# Side-chain recognition between a minibinder and bacterial FolD

The target was the bacterial bifunctional protein FolD.

Target sequence: MTNKLDGKALAKKIKAELQQKVQSLQIKIGRPPGLAVLMVGDNPASGVYVRNKEKACTQVGITSLGKHFPTQTSQAQLGQVIQKLNQDPQVDGILVQLPLPKHLDSTSLLYQIDPSKDVDGLHPMNLGQLLRGEKGLRSCTPAGVMRLLQEYKIELQGKHAVILGRSILVGKPMALMLLEANSTVTIAHSRSKNLEAITKKADILITAVGRPKMISAEMVKPGAVVIDVGINRVIDEAGNSQLVGDVQFNSVAQVAEYITPVPGGIGPMTVAMLLQNTVERWSTLVE

Starting minibinder sequence: SRAELIATYDGYIDRISDALESTDDPGDLTELVQDVLRQTTPGEQKEFVRRFVDRKAEEFDDRERNDYLDLFEQQFEAIKGRDADLDALFAELR

Co-folded model of the target and the binder:
């Protein structure tokens, strides 16, 4: 019988824990935690995502300090805003909502964020601290995977973890976090030969390749833990868009001991981990 | 049947909600909304938008409602042009 790794339920639990932590420490610290989400442009869909993050902040007691900028805002203007936020003692986290208008360089703006306020955890300093095994903000998606594994008490030490994908957003930091947890780690990708043979050895299989339903039951070790990080848009025969993972869920669920769904798996964890990074940075003021 | 139409609208609403939770790419949300508009008549679009707002009423503040209404209105105009009944509905719900 296969157990579903319920990221939606865990995200809700984490937000409740963060709310309690903010309430308990706010008097001692003398202010609430603050998160600045910067949005550029007037796309209503982008507004929906930013409002969702602001609502999540309100739920846990984080102050939303973000700003909305016109499409024509220059790189230099955004850099100055980031420097002001870096120096603002009420700001614990800074996030630039993507995508940006094409004239703006998102990587350059990320590098200008103070690493201690980089709540996405993707600044090179934070990634370097992960590599070194030092304390630092961890990237949200792979940290969400680790938290989900911890919640379900999945043993990592001595297990063979296979990560499919080598991106800076997921695959690379995921491999480092699993290595830090004493897993034996294999990273595989589109250039790997005999991919099925590699994945079939995994006690823990992490998929982040961006290929819809690529992973079949034949590629999965019986009793494995399967984490589907992939989000892929597919068009069905009726012309409807659907979001699916990298894993053939129904067939793999017959073989795996634990499996994440898509939706309801890793996706919901990303926002929860963003809030946790913000609260954690804020809490270091008294811990 | 009426029940089948409601189930269809609820399916669209569920996929829109899942996209919000699963991805941070506004294009994915926009594409799902476009799918709804291509599959529906203006009368059905009015019913869908009202059902969407009704199902989300306890979760939405005014800003969230208006962002979704702006998104629906923007995509409807792009695909099918102006419709007086939909314009009246958007004004009512704001």
């Amino acid at each position: 019988m296969t157990n579903k790794l319920d990221g939606k339920a865990l995200a809700k639990k984490i937000k409740a824990e963060l709310q309690q932590k903010v309430q308990s420490l706010q008097i001692k610290i003398g202010r609430p935690p603050g998160l600045a989400v910067l949005m550029v442009g007037d796309n209503p869909a982008s507004g929906v995502y930013v409002r969702n993050k602001e609502k999540a902040c309100t739920q846990v007691g984080i102050t939303s300090l973000g700003k909305h900028f016109p499409t024509q805002t220059s790189q230099a203007q955004l850099g100055q805003v980031i420097q002001k936020l870096n120096q603002d003692p009420q700001v614990d986290g800074i996030l630039v909502q993507l995508p940006l208008p094409k004239h703006l360089d998102s990587t350059s703006l990320l590098y200008q964020i103070d690493p201690s306020k980089d709540v996405d955890g993707l600044h090179p300093m934070n990634l370097g601290q992960l590599l070194r095994g030092e304390k630092g903000l961890r990237s949200c998606t792979p940290a969400g995977v680790m938290r989900l594994l911890q919640e379900y008490k999945i043993e990592l030490q001595g297990k063979h973890a296979v990560i499919l994908g080598r991106s800076i957003l997921v695959g690379k930091p995921m491999a480092l976090m699993l290595l830090e947890a004493n897993s034996t780690v294999t990273i595989a990708h589109s250039r790997s030969k005999n991919l099925e043979a590699i994945t079939k050895k995994a006690d823990i299989l992490i998929t982040a390749v961006g290929r819809p339903k690529m992973i079949s039951a034949e590629m999965v070790k019986p009793g494995a833990v399967v984490i589907d990080v992939g989000i892929n848009r597919v068009i069905d025969e009726a012309g409807n868009s659907q979001l699916v993972g990298d894993v053939q869920f129904n067939s793999v669920a017959q073989v795996a001991e634990y499996i994440t769904p898509v939706p309801g798996g890793i996706g919901p964890m990303t926002v929860a981990m963003l809030l946790q990074n913000t609260v954690e940075r804020w809490s270091t003021l008294v811990e | 049947s009426r029940a089948e139409l409601i189930a269809t609208y609820d399916g669209y609403i569920d996929r829109i909600s899942d996209a919000l939770e699963s991805t941070d790419d506004p294009g994915d949300l926009t594409e799902l909304v476009q799918d709804v508009l291509r599959q529906t008549t203006p009368g059905e679009q009015k019913e869908f938008v009202r059902r969407f707002v009704d199902r989300k009423a306890e979760e939405f503040d005014d800003r969230e409602r208006n962002d979704y209404l702006d998104l629906f209105e923007q995509q409807f105009e792009a695909i099918k042009g102006r419709d007086a009944d939909l314009d009246a509905l958007f004004a009512e719900l704001r």

All structures and binding outcomes here came from computational prediction, not from measurement.

## Binder helices 1 and 4

The first design carried A19S+S22P, and computed binding fell sharply from that of the starting sequence, which served as the reference. Binder A19 had made a backbone hydrogen bond to target Y49, while S22 had only grazed target I231, P263 and G267. The new complex could not be modelled reliably. Proline may have distorted the end of helix 1, but its effect was not separated from that of A19S.

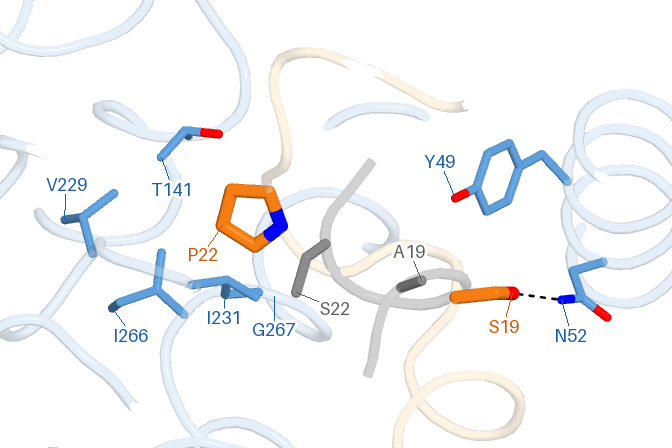
A19S+S22P near target Y49, I231 and G267, with the old binder laid onto the new pose, old side chains in gray, new ones in orange and target residues in blue. Throughout, dashed lines are the polar contacts of just the one model drawn; the description keeps to bonds found in a majority of the models.

E64W, in helix 4, was predicted to be severely damaging. The glutamate had rested against target K55 and formed a salt bridge with it. Tryptophan is bulky and uncharged, so loss of that pairing is a plausible reason why no dependable binding mode emerged.

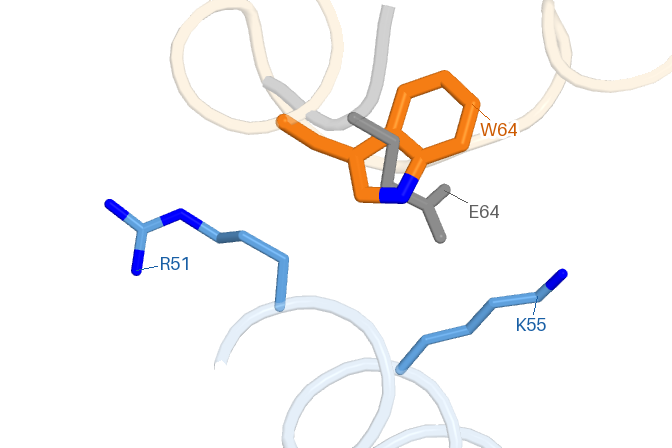
E64W beside target R51 and K55.

The pair E21L+Y68I was computed to be strongly unfavorable. Binder E21 had formed a salt bridge with target K8, and binder Y68 had leaned on target V48. With a charge and an aromatic ring removed together, the binder's placement became uncertain, and either loss could have been responsible.

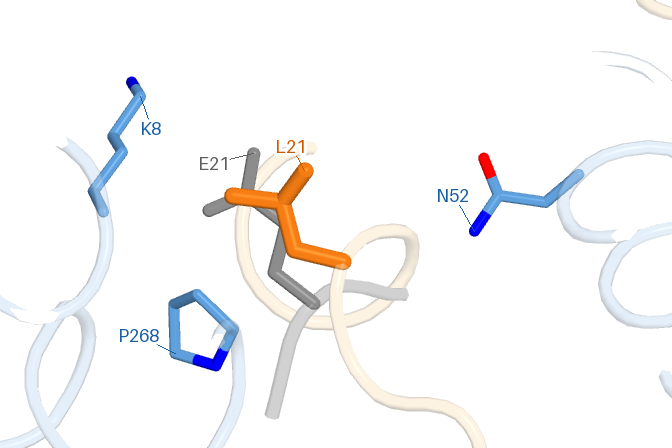
E21L with target K8, N52 and P268.

With R15K+Y68E, computed binding went down steeply. Binder R15 had only brushed target N240, S241 and Q242, and lysine preserved its charge. Y68E was the more drastic change, putting a carboxylate where a ring had met the nonpolar target V48. That made it the likelier cause, although there was no trustworthy model to confirm it.

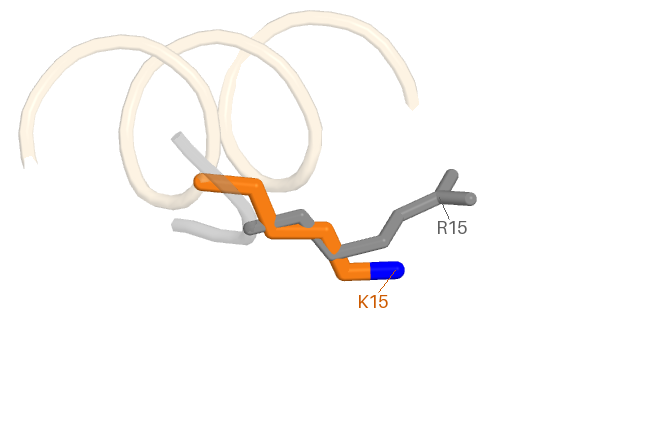
R15K with the old binder laid onto the new pose and no target residue close enough to draw.

## The target helix from P44 to K55

E59H, in binder helix 3, was predicted to be tolerated, with essentially no change, and was not carried forward. Both residues made a backbone hydrogen bond to target K55. A main-chain contact can survive a change of side chain, which probably explains the indifference.

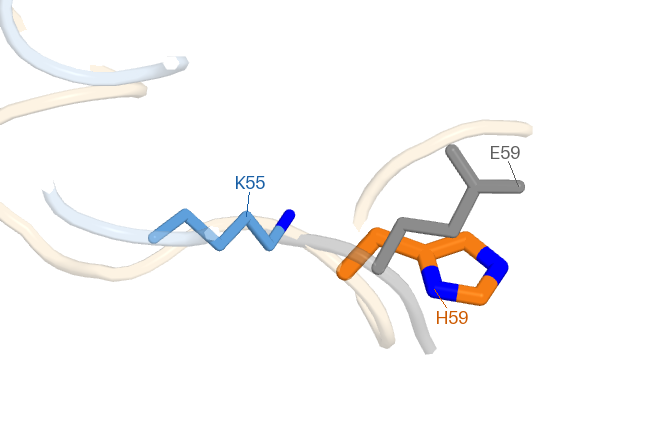
E59H next to target K55.

R63Y+Q74M was computed to be highly unfavorable. In the reference, binder R63 lay against target R51 and binder Q74 against target P44. The substitutions made helix 4 less polar at both sites, but the design could not be positioned with confidence, and their separate effects remained unknown.

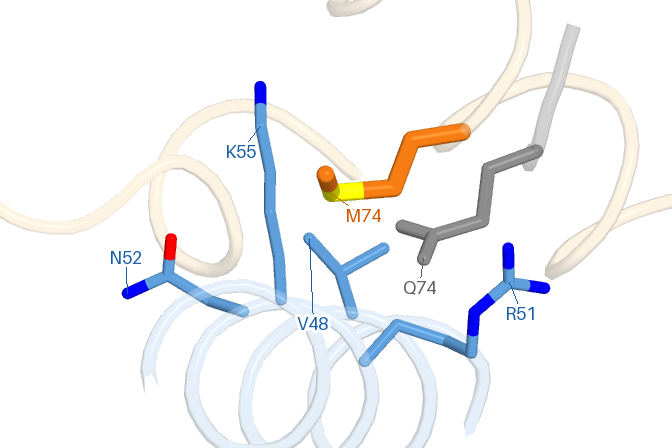
Q74M with target V48, R51, N52 and K55, the old binder laid onto the new pose.

L20D+E31Q sent computed binding far below the reference. Binder L20 had nestled among target V48, Y49 and N52, and binder E31 had formed a salt bridge with target R233. No reliable complex was obtained. Burying aspartate against a largely nonpolar patch would be costly, though neutralizing position 31 may also have contributed.

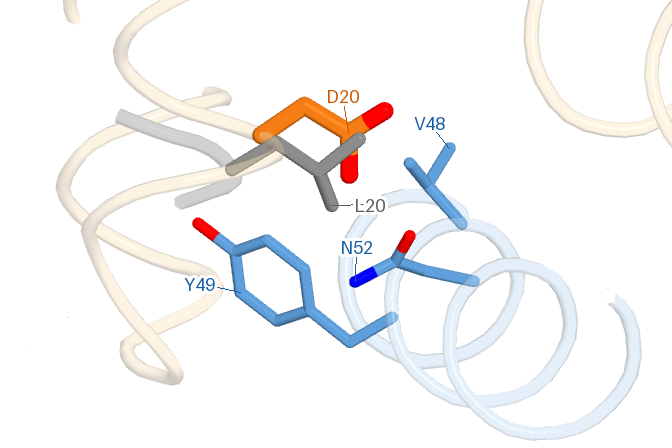
L20D with target V48, Y49 and N52.

The combination Y68G+Q74M was predicted to be very damaging. The original side chains had touched target V48 and P44, respectively, and their replacement left the binding mode unresolved. Glycine both removes packing surface and tends to destabilize helices. Every design that replaced Y68 fared badly, suggesting that the ring mattered, but each also carried a second substitution.

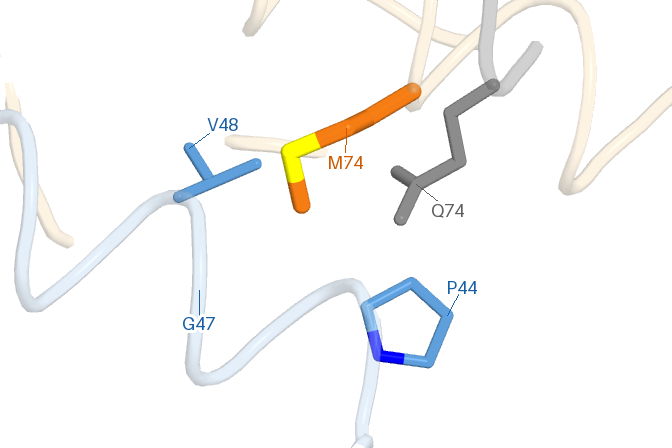
Q74M near target P44, G47 and V48, with the old binder laid onto the new pose.

L20V was computed to be favorable, and this design became the reference. Valine kept leucine's contacts with target V48, Y49 and N52. Nearby, binder E21 gained contact with target P268, while binder T23 reached target I231 and exchanged its backbone hydrogen bond to Y49 for a side-chain one. The shorter hydrophobic residue may have let helix 1 and the following loop settle more closely.

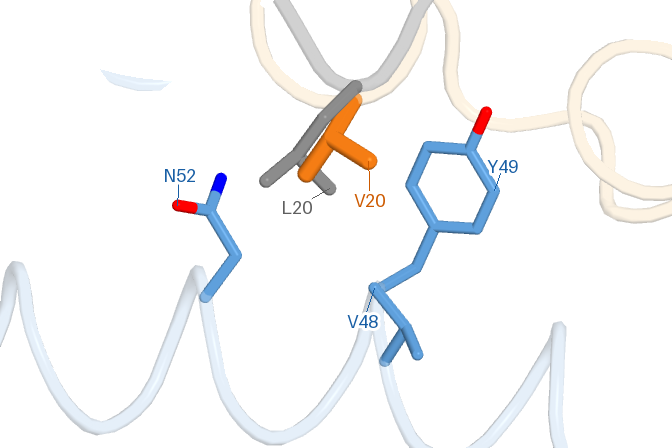
L20V with target V48, Y49 and N52.

## Side chains along binder helix 1

On the V20 reference, E21I lowered computed binding greatly. Isoleucine still touched target K8 and P268, but the salt bridge to K8 was gone, as was the contact of binder L32 with target R233. Because local packing survived, the charge appeared to be what counted, consistent with the earlier design containing E21L.

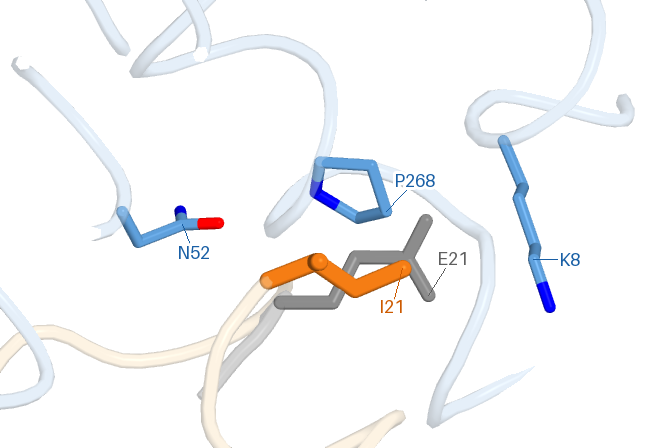
E21I beside target K8, N52 and P268.

Y9V was predicted to be damaging. Neither residue made a lasting contact with the target, although binder L32 again lost touch with target R233. The contacts did not explain the result; an effect on the binder's own fold is one possibility.

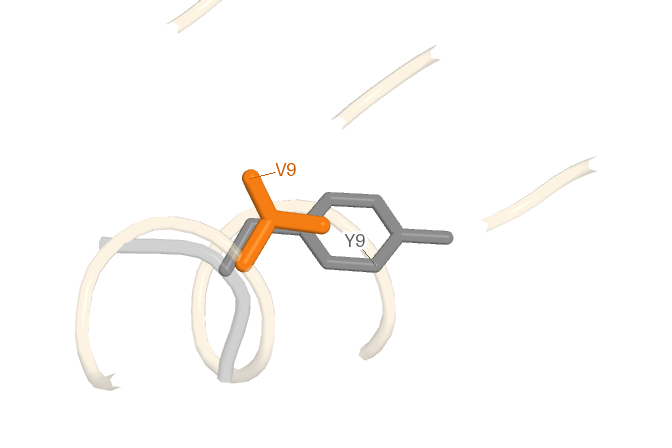
Y9V, with no target residue near enough to draw.

Computed binding went down with V20A. Alanine made a backbone hydrogen bond to target N52 but gave up valine's packing against V48, Y49 and N52. Binder L71 gained contact with target P44, whereas binder A19, P26 and L32 lost interactions with target Y49, A45 and R233, respectively. Position 20 thus seemed to need an intermediate hydrophobic size, with alanine too small and leucine larger than ideal.

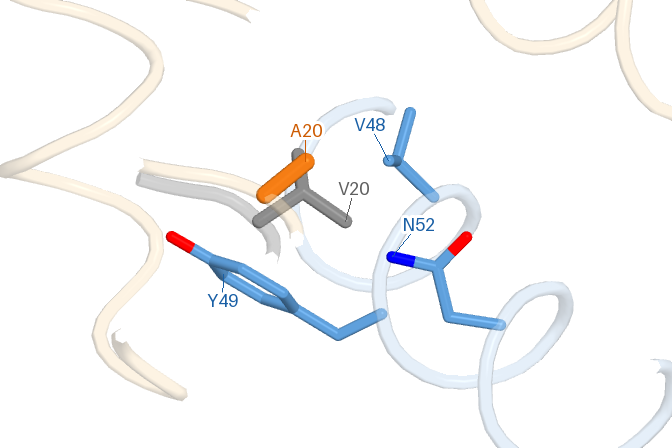
V20A with target V48, Y49 and N52.

## The target strands around R233 and the P263 loop

S22N+E31W was predicted to be advantageous, and both substitutions joined V20 in the reference. Where serine had made only glancing contact, binder N22 fitted against target P263, G267 and P268 and hydrogen-bonded to the backbone of G264. Binder W31 gave up glutamate's salt bridge but spread across target R233, V234, I235, S241, Q242 and L243, a strand surface suited to a broad ring.

Target R233 now paired with binder D25 and D28 instead of E31 and D35, and lost its contact with binder L32. A salt bridge between binder R63 and target E54 also disappeared. The added packing and new pairings probably outweighed these losses, but neither substitution was tested alone.

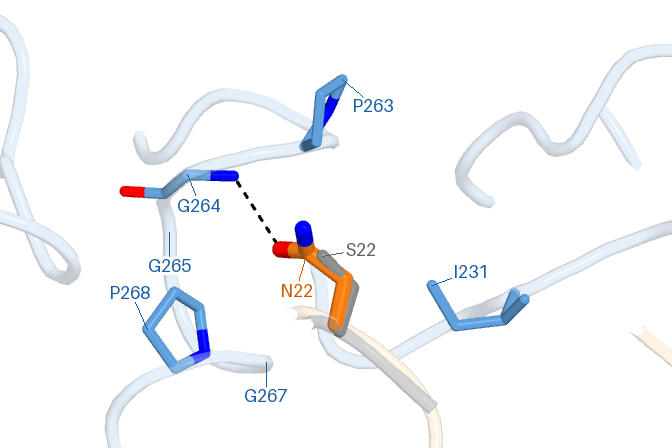
S22N among target I231, P263, G264, G267 and P268.

Computed binding went up with L37A, in helix 2, and this design became the reference. Neither leucine nor alanine engaged the target steadily, and binder N22, D35 and E64 lost packing against target G267, N240 and K55, respectively. These contacts did not account for the gain, which may have reflected an adjustment among the binder's helices.

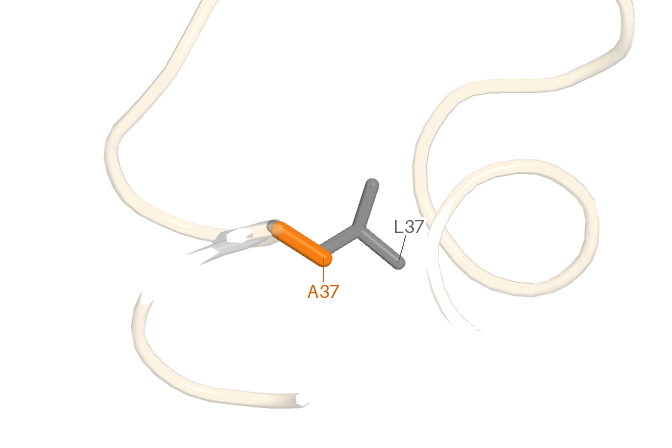
L37A, with no target residue within drawing distance.

R15P was computed to be unfavorable and was not retained. In this reference, binder R15 hydrogen-bonded to the backbone of target S241 and lay against Q242, whereas proline merely skimmed Q242. Binder D18 lost contact with target P263 and binder D24 lost its salt bridge to target K53, although binder L71 gained contact with target P44. Both the missing arginine and proline's disturbance of helix 1 may have contributed.

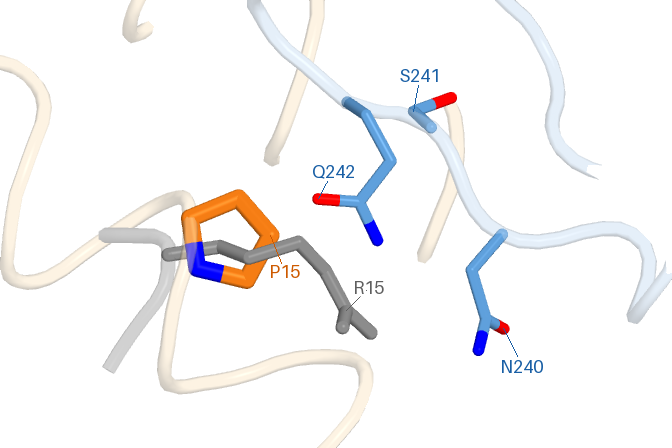
R15P near target N240, S241 and Q242.

## The interface as a whole

The best design carried L20V+S22N+E31W+L37A. Its computed binding was far above that of the starting sequence, and its interface was predicted with confidence.

Final sequence: SRAELIATYDGYIDRISDAVENTDDPGDLTWLVQDVARQTTPGEQKEFVRRFVDRKAEEFDDRERNDYLDLFEQQFEAIKGRDADLDALFAELR

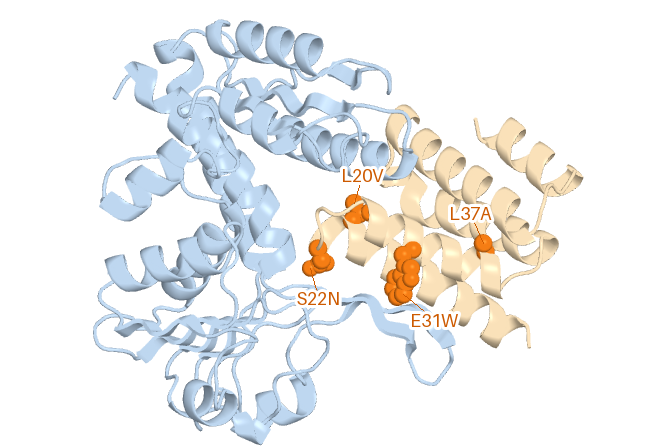
The whole final complex, with the target in pale blue, the binder in pale orange and side chains that differ from the start as orange spheres.

The predictions most clearly favored a medium-sized hydrophobic residue at binder position 20, against target V48, Y49 and N52, and an acidic residue at 21, opposite target K8. Glutamate was also much preferred to tryptophan at 64, opposite target K55. As a pair, asparagine at 22 and tryptophan at 31 were favored, the first hydrogen-bonding to the target's P263 loop and the second covering its strands, while binder D25 and D28 balanced target R233. Arginine at 15 was preferred to proline and, away from the interface, alanine at 37 to leucine. Support for an aromatic ring at 68, against target V48, was more tentative.

The predictions argued against removing the charge at 21, shrinking position 20 to alanine, replacing Y9 with valine and placing proline in helix 1. On the weaker evidence of paired substitutions, they also disfavored acidic residues at binder positions 20 and 68, where the target presented the nonpolar surface of V48.